Reshaping an antibody against a cupredoxin-like protein

The target is an EfeO-type cupredoxin-like domain-containing protein from Actinophytocola sp. The site spans several strands and their adjoining loops, a surface rich in glutamate and histidine.

Target sequence: MAGCGAESTNTPGTTSDASSSPTGETDAASAAAVSFTVEGGERVSGPEQIDVAVGETVAIEVTSDTADEVHVHGYNKTVALPPGEPATLEFDAAIAGVWEIELHDSGALLTELRVTP

The binder is an antibody Fv, and it starts as: VH: DVQLQESGPSLVKPSQTLSLTCSVTGDSITSARWSWIRKFPGNRLEYMGYVESDGSAYYNPSLKSRISITRDTSKNQYYLDLNSVTTEDTATYYCANYSLSYWGQGTLVTVSA VL: DIVLTQSPATLSVTPGNSVSLSCRASQSVLEELHWYQQKSHESPRLLIKFADTLMSGIPSRFSGSGSGTDFTLSINSVETEDFGMYFCQQYLVLPWTFGGGTKLEIK

Modelled complex:
Amino acid sequence: MAGCGAESTNTPGTTSDASSSPTGETDAASAAAVSFTVEGGERVSGPEQIDVAVGETVAIEVTSDTADEVHVHGYNKTVALPPGEPATLEFDAAIAGVWEIELHDSGALLTELRVTP
Amino acid sequence: DVQLQESGPSLVKPSQTLSLTCSVTGDSITSARWSWIRKFPGNRLEYMGYVESDGSAYYNPSLKSRISITRDTSKNQYYLDLNSVTTEDTATYYCANYSLSYWGQGTLVTVSA
Amino acid sequence: DIVLTQSPATLSVTPGNSVSLSCRASQSVLEELHWYQQKSHESPRLLIKFADTLMSGIPSRFSGSGSGTDFTLSINSVETEDFGMYFCQQYLVLPWTFGGGTKLEIK
Repeated sequence: MAGCGAESTNTPGTTSDASSSPTGETDAASAAAVSFTVEGGERVSGPEQIDVAVGETVAIEVTSDTADEVHVHGYNKTVALPPGEPATLEFDAAIAGVWEIELHDSGALLTELRVTP
Repeated sequence: DVQLQESGPSLVKPSQTLSLTCSVTGDSITSARWSWIRKFPGNRLEYMGYVESDGSAYYNPSLKSRISITRDTSKNQYYLDLNSVTTEDTATYYCANYSLSYWGQGTLVTVSA
Repeated sequence: DIVLTQSPATLSVTPGNSVSLSCRASQSVLEELHWYQQKSHESPRLLIKFADTLMSGIPSRFSGSGSGTDFTLSINSVETEDFGMYFCQQYLVLPWTFGGGTKLEIK
């Protein structure tokens, strides 16, 4: 069961929305852990978006009650989620744009990654 | 095991609305996003759009004023409505999950007078 | 929309020979490129995700390669059950788009 896809926002190099942090008052800092809890294939805790500048490091930790896979669109970074075990993924946000971070097997959206130039 | 099954009319007249149902079994539709795709004669595939459990939807801009994708979580079904059809809408219609890794069997809809 | 061009349109092959199918994108899709097989009277079947990752249950004679704009699906030692249509699909930018397909048929 492989869930691959973009919701409305996988757009390389776009800055089309005026997202100078209207909902996320803090950008994710380099090395700052952003944590998510997933139950039944749905995010039950964790932010709806992550805002970073190009070149910053993104670190996320995800705990899911069922097996799944995190997939970062555009970056093609993945980490397996064993049931009940925290998993971490770290990568450099080198590509500007708005990218989905999805739960690949279930097909759900985990969060959006907004990378500003 | 997730299974998807399309249902609806196989023949629709021009200018009418094509309405299809996708029944999902083996999972709740609230746990994912769900797609419609069609395949024209001549093997051209077109992604039509998706719906989320909260009713939010994405539509291919090529169809935007004619398409509606909705769902009924109590029936575990989601729906395609395509308005004002012409013979160019004759195609096999598939439902699928968001990642397009599970597909229904497809249903041929012919638009003819 | 990102246009995917598949070539050749039809590929005739004797079982046991190997083939390569091409998919070219009008702009970079990075590695977000999937391959599907569709046999007569069946639904599309996902073979390869993300350019090169073979789906569970797909025979190892299938493989994918490429990035950016040029992608290849390879079938080593074609078997009779492999005949049918093959489509590429980009998974980077909505709307998802598909190539026009390559028909693999017996020579």

Structures and binding outcomes here all come from computation, and none has been measured in an experiment. H: and L: mark the binder's heavy and light chains, and residues without a prefix belong to the target. Numbering is sequential along each chain. Each trial modifies the best design so far, called the reference, and is compared with it.

At the start, H:Arg33 forms salt bridges with target Glu100 and Glu102, while H:Tyr98 hydrogen-bonds to Glu100 and L:Tyr91 to Glu102. CDR-L1 lies along His73, Gly74 and Asn76. Nearby, L:Phe50 rests against His71, Asn76 and His104, and the framework residue L:Lys49 pairs with Glu69.

Problem 1. What does L:Leu92Thr do in CDR-L3?

Solution. It is predicted to strengthen binding and becomes the reference. The leucine rests on target Trp99, whereas the smaller, polar threonine only grazes His73, Gly74 and Trp99. The binder shifts, bringing H:Ser31 against Glu42 and L:Glu32 against His71, so the benefit may lie in how the whole antibody settles.

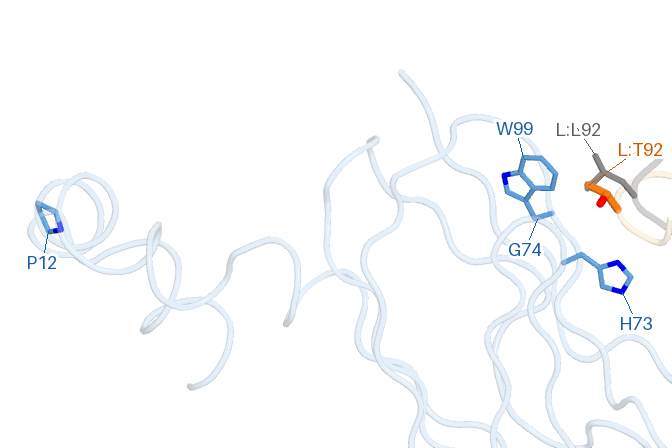
L:Leu92Thr, with the old side chain in gray, the new one in orange, and target Pro12, His73, Gly74 and Trp99 in blue. Dashes in these pictures mark polar contacts in a single prediction; a bond that most other predictions lack is treated as absent in the text.

Problem 2. How does H:Glu52Lys + L:Leu30Val fare?

Solution. The design is far more likely to bind, by the model, and both replacements are kept. In CDR-H2, the glutamate has no lasting contact and the lysine just brushes Leu109. In CDR-L1, the valine stays on Gly74 but trades Tyr75 for Asn76. These contacts hardly explain so large a gain. Reversing a negative charge may suit this acidic site, but the trial isolates neither replacement.

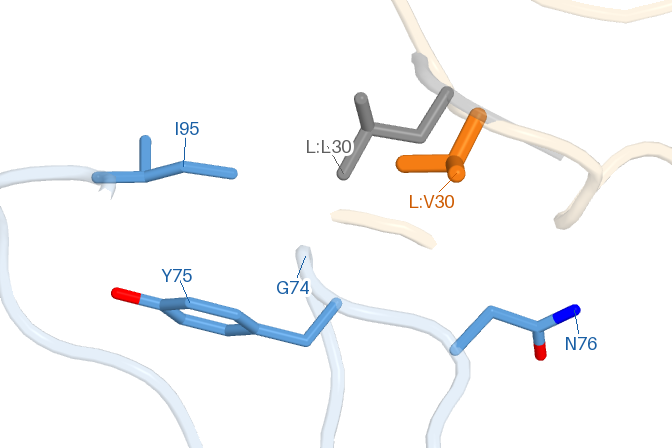
L:Leu30Val beside target Gly74, Tyr75 and Asn76.

Problem 3. What follows from H:Ser31Thr + H:Arg33Val in CDR-H1?

Solution. The pair is predicted to weaken binding greatly, so the reference stands. There, H:Ser31 touches Glu42, and H:Arg33 pairs with Glu100, hydrogen-bonds to the Gly107 backbone and leans on Leu109. The variant cannot be placed reliably on the target. Valine lacks arginine's charge and reach, a plausible cause, although the threonine may contribute.

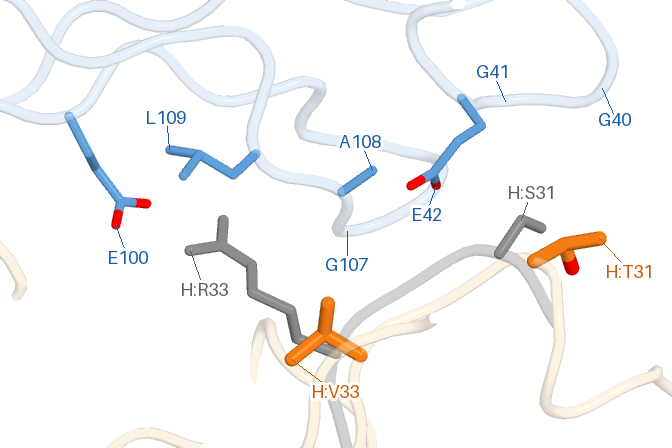
H:Ser31Thr + H:Arg33Val overlaid on the reference pose, near target Glu42, Glu100, Gly107 and Leu109.

Problem 4. What is the effect of L:Val30Ala in CDR-L1?

Solution. Predicted binding is essentially unchanged, and the reference keeps valine. Valine sits against Gly74 and Asn76, which the shorter alanine scarcely reaches. This packing therefore seems to contribute little.

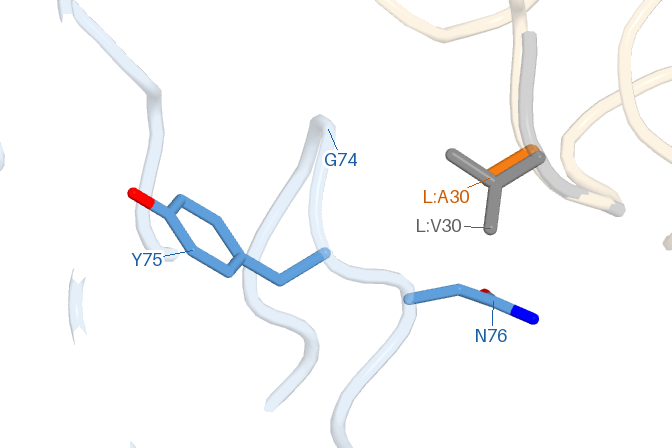
L:Val30Ala with target Gly74, Tyr75 and Asn76.

Problem 5. How does H:Ser31Arg + H:Arg33Met + H:Tyr98Gly compare with the reference?

Solution. By the model, it is much less likely to bind, and it is dropped. No dependable pose emerges. The serine beside Glu42 becomes bulky, methionine cannot supply the salt bridge to Glu100, and glycine removes the CDR-H3 ring that lies on Glu100 and Glu102. A new arginine nearby apparently does not compensate, though the separate effects are unknown.

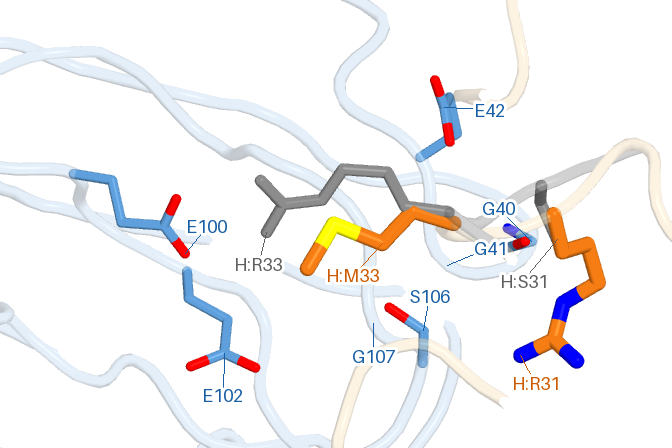
H:Ser31Arg + H:Arg33Met overlaid on the reference pose, near target Glu42, Glu100, Glu102 and Gly107.

Problem 6. What happens with L:Tyr91Asp + L:Thr92Asn in CDR-L3?

Solution. These replacements are predicted to weaken binding sharply and are not kept. L:Tyr91 fits against His71, His73, Glu102 and His104 and hydrogen-bonds to Glu102. Aspartate retains only the backbone hydrogen bond to His73 and puts a negative charge near Glu100. The asparagine gains hydrogen bonds to Gly74 and Asn76, but the pose moves and CDR-L1 loses contacts with those same residues. Repulsion and lost contacts probably outweigh the new bonds.

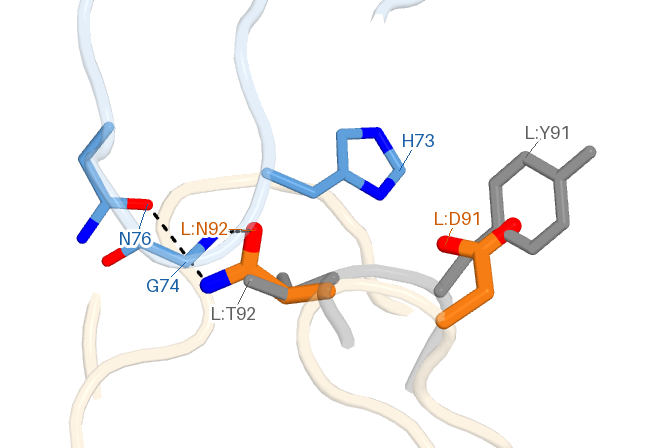
L:Tyr91Asp + L:Thr92Asn with target His73, Gly74 and Asn76, the old binder overlaid on the new pose.

Problem 7. What does L:Val93Phe + L:Leu94His + L:Trp96Tyr do in the same loop?

Solution. The design is more likely to bind, by the model, and becomes the reference. Where valine has no stable partner, L:Phe93 lies against Pro12 and Trp99. Leucine only skims Glu100, whereas L:His94 packs against Asn10 and hydrogen-bonds to it, including backbone to backbone. L:Tyr96 keeps tryptophan's contact with His73 and also hydrogen-bonds to Asn10.

Elsewhere, H:Arg33 regains its salt bridge to Glu102 and L:Lys49 its bridge to Glu69, while L:Val30 leaves Gly74 and Asn76. Engaging the Asn10 loop plausibly helps, but the credit belongs to the replacements as a group.

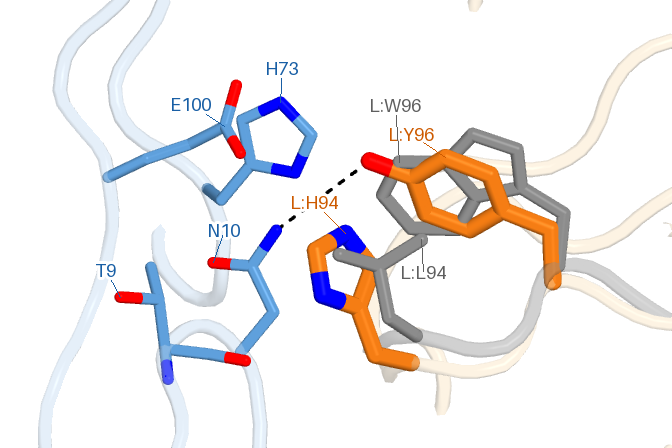
L:Leu94His + L:Trp96Tyr with target Thr9, Asn10, His73 and Glu100, the old binder overlaid on the new pose.

Problem 8. How does H:Tyr98Ser + L:Tyr91Ala fare?

Solution. It is predicted to weaken binding severely, and both tyrosines stay. The variant has no trustworthy pose. In the reference, H:Tyr98 lies on Glu100 and hydrogen-bonds to it, and L:Tyr91 does likewise with Glu102 amid the histidines. Small side chains presumably cannot fill those spaces or reach the carboxylates.

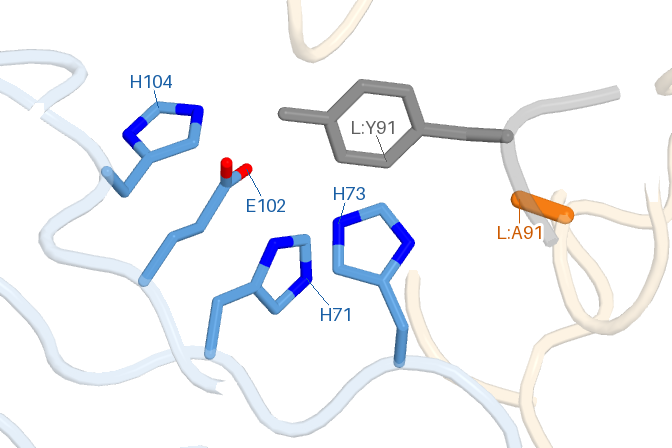
L:Tyr91Ala among target His71, His73, Glu102 and His104.

Problem 9. What is the effect of L:Tyr96Leu?

Solution. The design is less likely to bind, by the model, so tyrosine remains. Leucine keeps neither the hydrogen bond to Asn10 nor the packing against His73, and L:His94 also loses a hydrogen bond to Asn10. The tyrosine may thus support its neighbor as well as make contacts of its own.

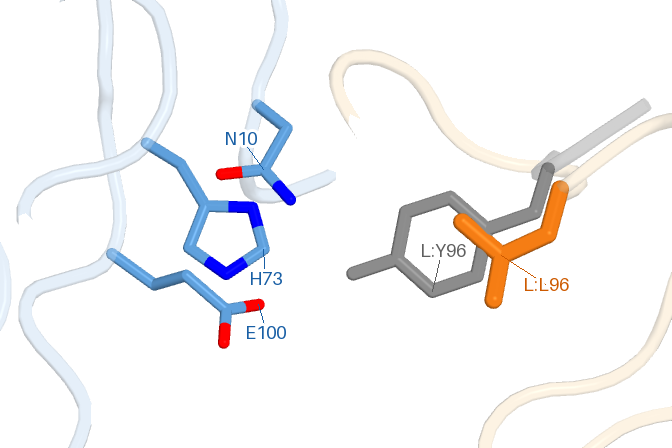
L:Tyr96Leu near target Asn10, His73 and Glu100.

Problem 10. What does H:Tyr98Pro do in CDR-H3?

Solution. This replacement alone is predicted to weaken binding greatly and is discarded. No convincing placement is found. Proline cannot donate the tyrosine's hydrogen bond to Glu100, has no aromatic ring to lay against it, and restricts the backbone. Lost contacts, an altered loop shape or both could be responsible.

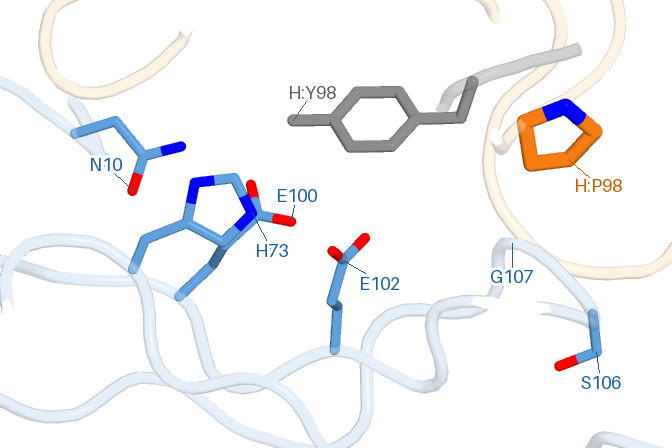
H:Tyr98Pro overlaid on the reference pose, near target His73, Glu100 and Glu102.

Problem 11. What follows from L:Phe93Met + L:His94Tyr?

Solution. The model makes this design far less likely to bind, and the reference holds. The pose is too uncertain to give new contacts. Flexible methionine may cover Pro12 and Trp99 less well than phenylalanine, and the larger tyrosine may not fit where histidine holds Asn10. The trial cannot separate these possibilities.

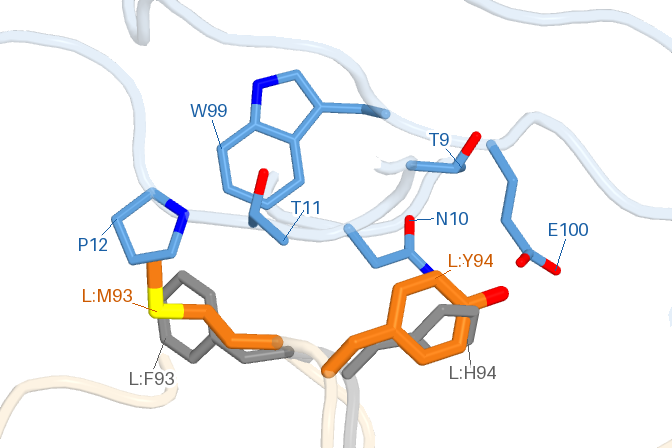
L:Phe93Met + L:His94Tyr overlaid on the reference pose, near target Asn10, Pro12 and Trp99.

Problem 12. How does H:Tyr98His + L:Thr92Asn compare with the reference?

Solution. It is predicted to weaken binding by a wide margin and is set aside. The variant settles into no reliable pose. Histidine is aromatic but shorter than tyrosine and may miss Glu100. The threonine makes only glancing contacts, yet the earlier change to L:Thr92 moves the whole binder, so its replacement cannot be assumed harmless.

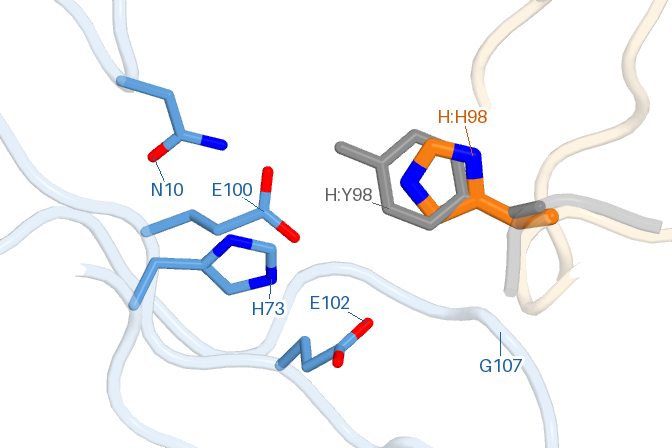
H:Tyr98His overlaid on the reference pose, near target His73, Glu100 and Glu102.

Problem 13. What happens with L:Tyr96Ser?

Solution. By the model, the design is much less likely to bind, and tyrosine is retained. The complex cannot be modelled with confidence. Serine is probably too short to reach Asn10 or His73. Since the loss exceeds that with leucine, bulk seems to matter here, and a hydroxyl alone appears insufficient.

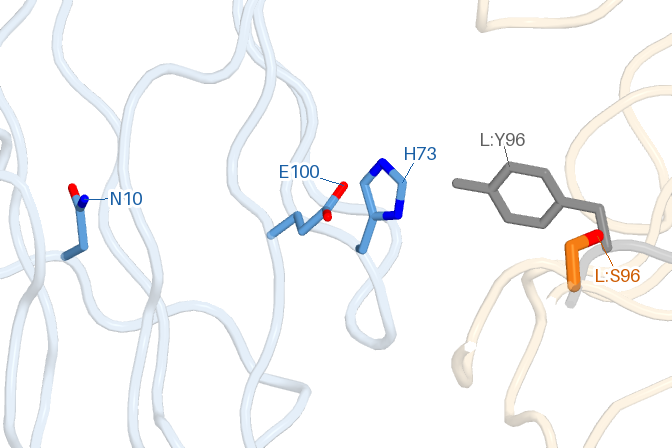
L:Tyr96Ser near target Asn10, His73 and Glu100.

Problem 14. What does L:Thr92Phe + L:His94Asn + L:Tyr96Trp do?

Solution. The combination is predicted to weaken binding greatly and is not adopted. L:Phe92 settles on Gly74 and Trp99, while L:Phe93 loses Trp99 and meets Asn10. L:Asn94 only grazes Ser8, and L:Trp96 merely brushes Asn10 and His73, so their predecessors' hydrogen bonds to Asn10 are gone. H:Ser99 gains a hydrogen bond to the His104 backbone, but H:Tyr98 loses its packing against Glu100. The new contacts apparently do not repay the losses.

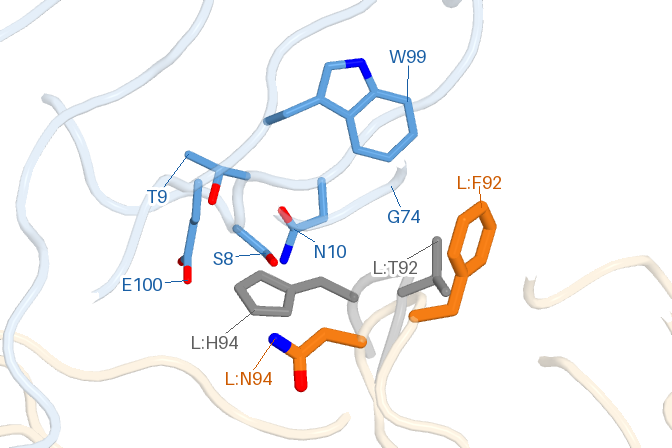
L:Thr92Phe + L:His94Asn with target Ser8, Asn10, Gly74 and Trp99.

Problem 15. How does L:Glu32His + L:His94Leu fare?

Solution. It is far less likely to bind, by the model, leaving the reference unchanged. In CDR-L1, L:Glu32 hydrogen-bonds to His71 and to the backbone of Gly74 and Asn76, a network that histidine probably cannot reproduce. Leucine, meanwhile, offers Asn10 no polar side chain. With no credible pose for the variant, both explanations remain inferences.

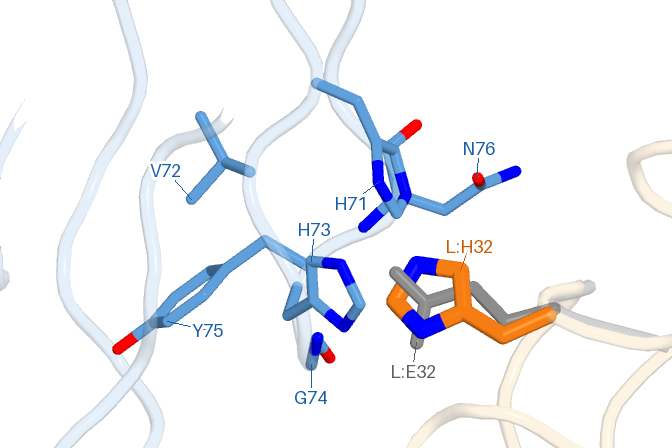
L:Glu32His overlaid on the reference pose, near target His71, His73, Gly74 and Asn76.

Problem 16. What is the effect of L:Glu32Asn + L:Thr92Asn?

Solution. The pair is predicted to weaken binding steeply and is rejected. Its placement on the target is unresolved. Asparagine is shorter than glutamate and uncharged, so it may fail to span His71 and the nearby backbone. However, L:Thr92Asn, which replaces a lightly touching residue, appears only in poorly performing combinations and could share the blame.

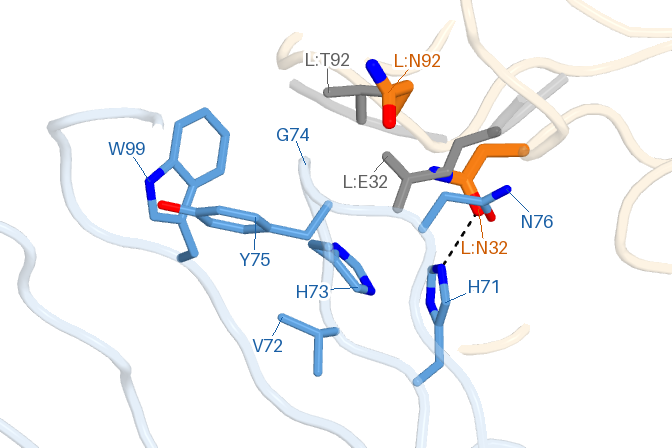
L:Glu32Asn + L:Thr92Asn with target His71, His73, Gly74, Asn76 and Trp99.

The best design overall is the reference from trial 7, which is far more likely to bind than the start, by the model, and has a confidently predicted interface. It carries H:Glu52Lys + L:Leu30Val + L:Leu92Thr + L:Val93Phe + L:Leu94His + L:Trp96Tyr.

Final design: VH: DVQLQESGPSLVKPSQTLSLTCSVTGDSITSARWSWIRKFPGNRLEYMGYVKSDGSAYYNPSLKSRISITRDTSKNQYYLDLNSVTTEDTATYYCANYSLSYWGQGTLVTVSA VL: DIVLTQSPATLSVTPGNSVSLSCRASQSVVEELHWYQQKSHESPRLLIKFADTLMSGIPSRFSGSGSGTDFTLSINSVETEDFGMYFCQQYTFHPYTFGGGTKLEIK

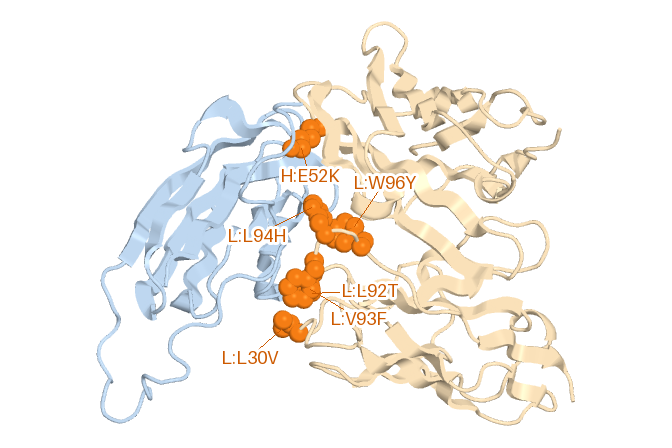
The whole final complex, with the target in pale blue, the binder in pale orange and the side chains that differ from the start as orange spheres.

The predictions favor a binder that meets this target's glutamates with positive charges and tyrosines: H:Arg33 at Glu100 and Glu102, L:Lys49 at Glu69, H:Tyr98 at Glu100 and L:Tyr91 at Glu102. Around the target's histidines, the favored design has the aromatic rings of L:Phe50 and L:Tyr91, with the carboxylate of L:Glu32 holding His71 and the adjoining backbone. In CDR-L3, it combines a modest L:Thr92, an aromatic L:Phe93 against Pro12 and Trp99, and the hydrogen-bonding rings of L:His94 and L:Tyr96 at Asn10.

Single replacements support keeping H:Tyr98 and L:Tyr96 and suggest that L:Val30 can shrink at little cost, while the case for most other positions rests on contacts and combined changes. The predictions argue against trimming the interface tyrosines, removing the charge of H:Arg33 or L:Glu32, placing an acid near Glu100, or giving up the hydrogen bonds to Asn10.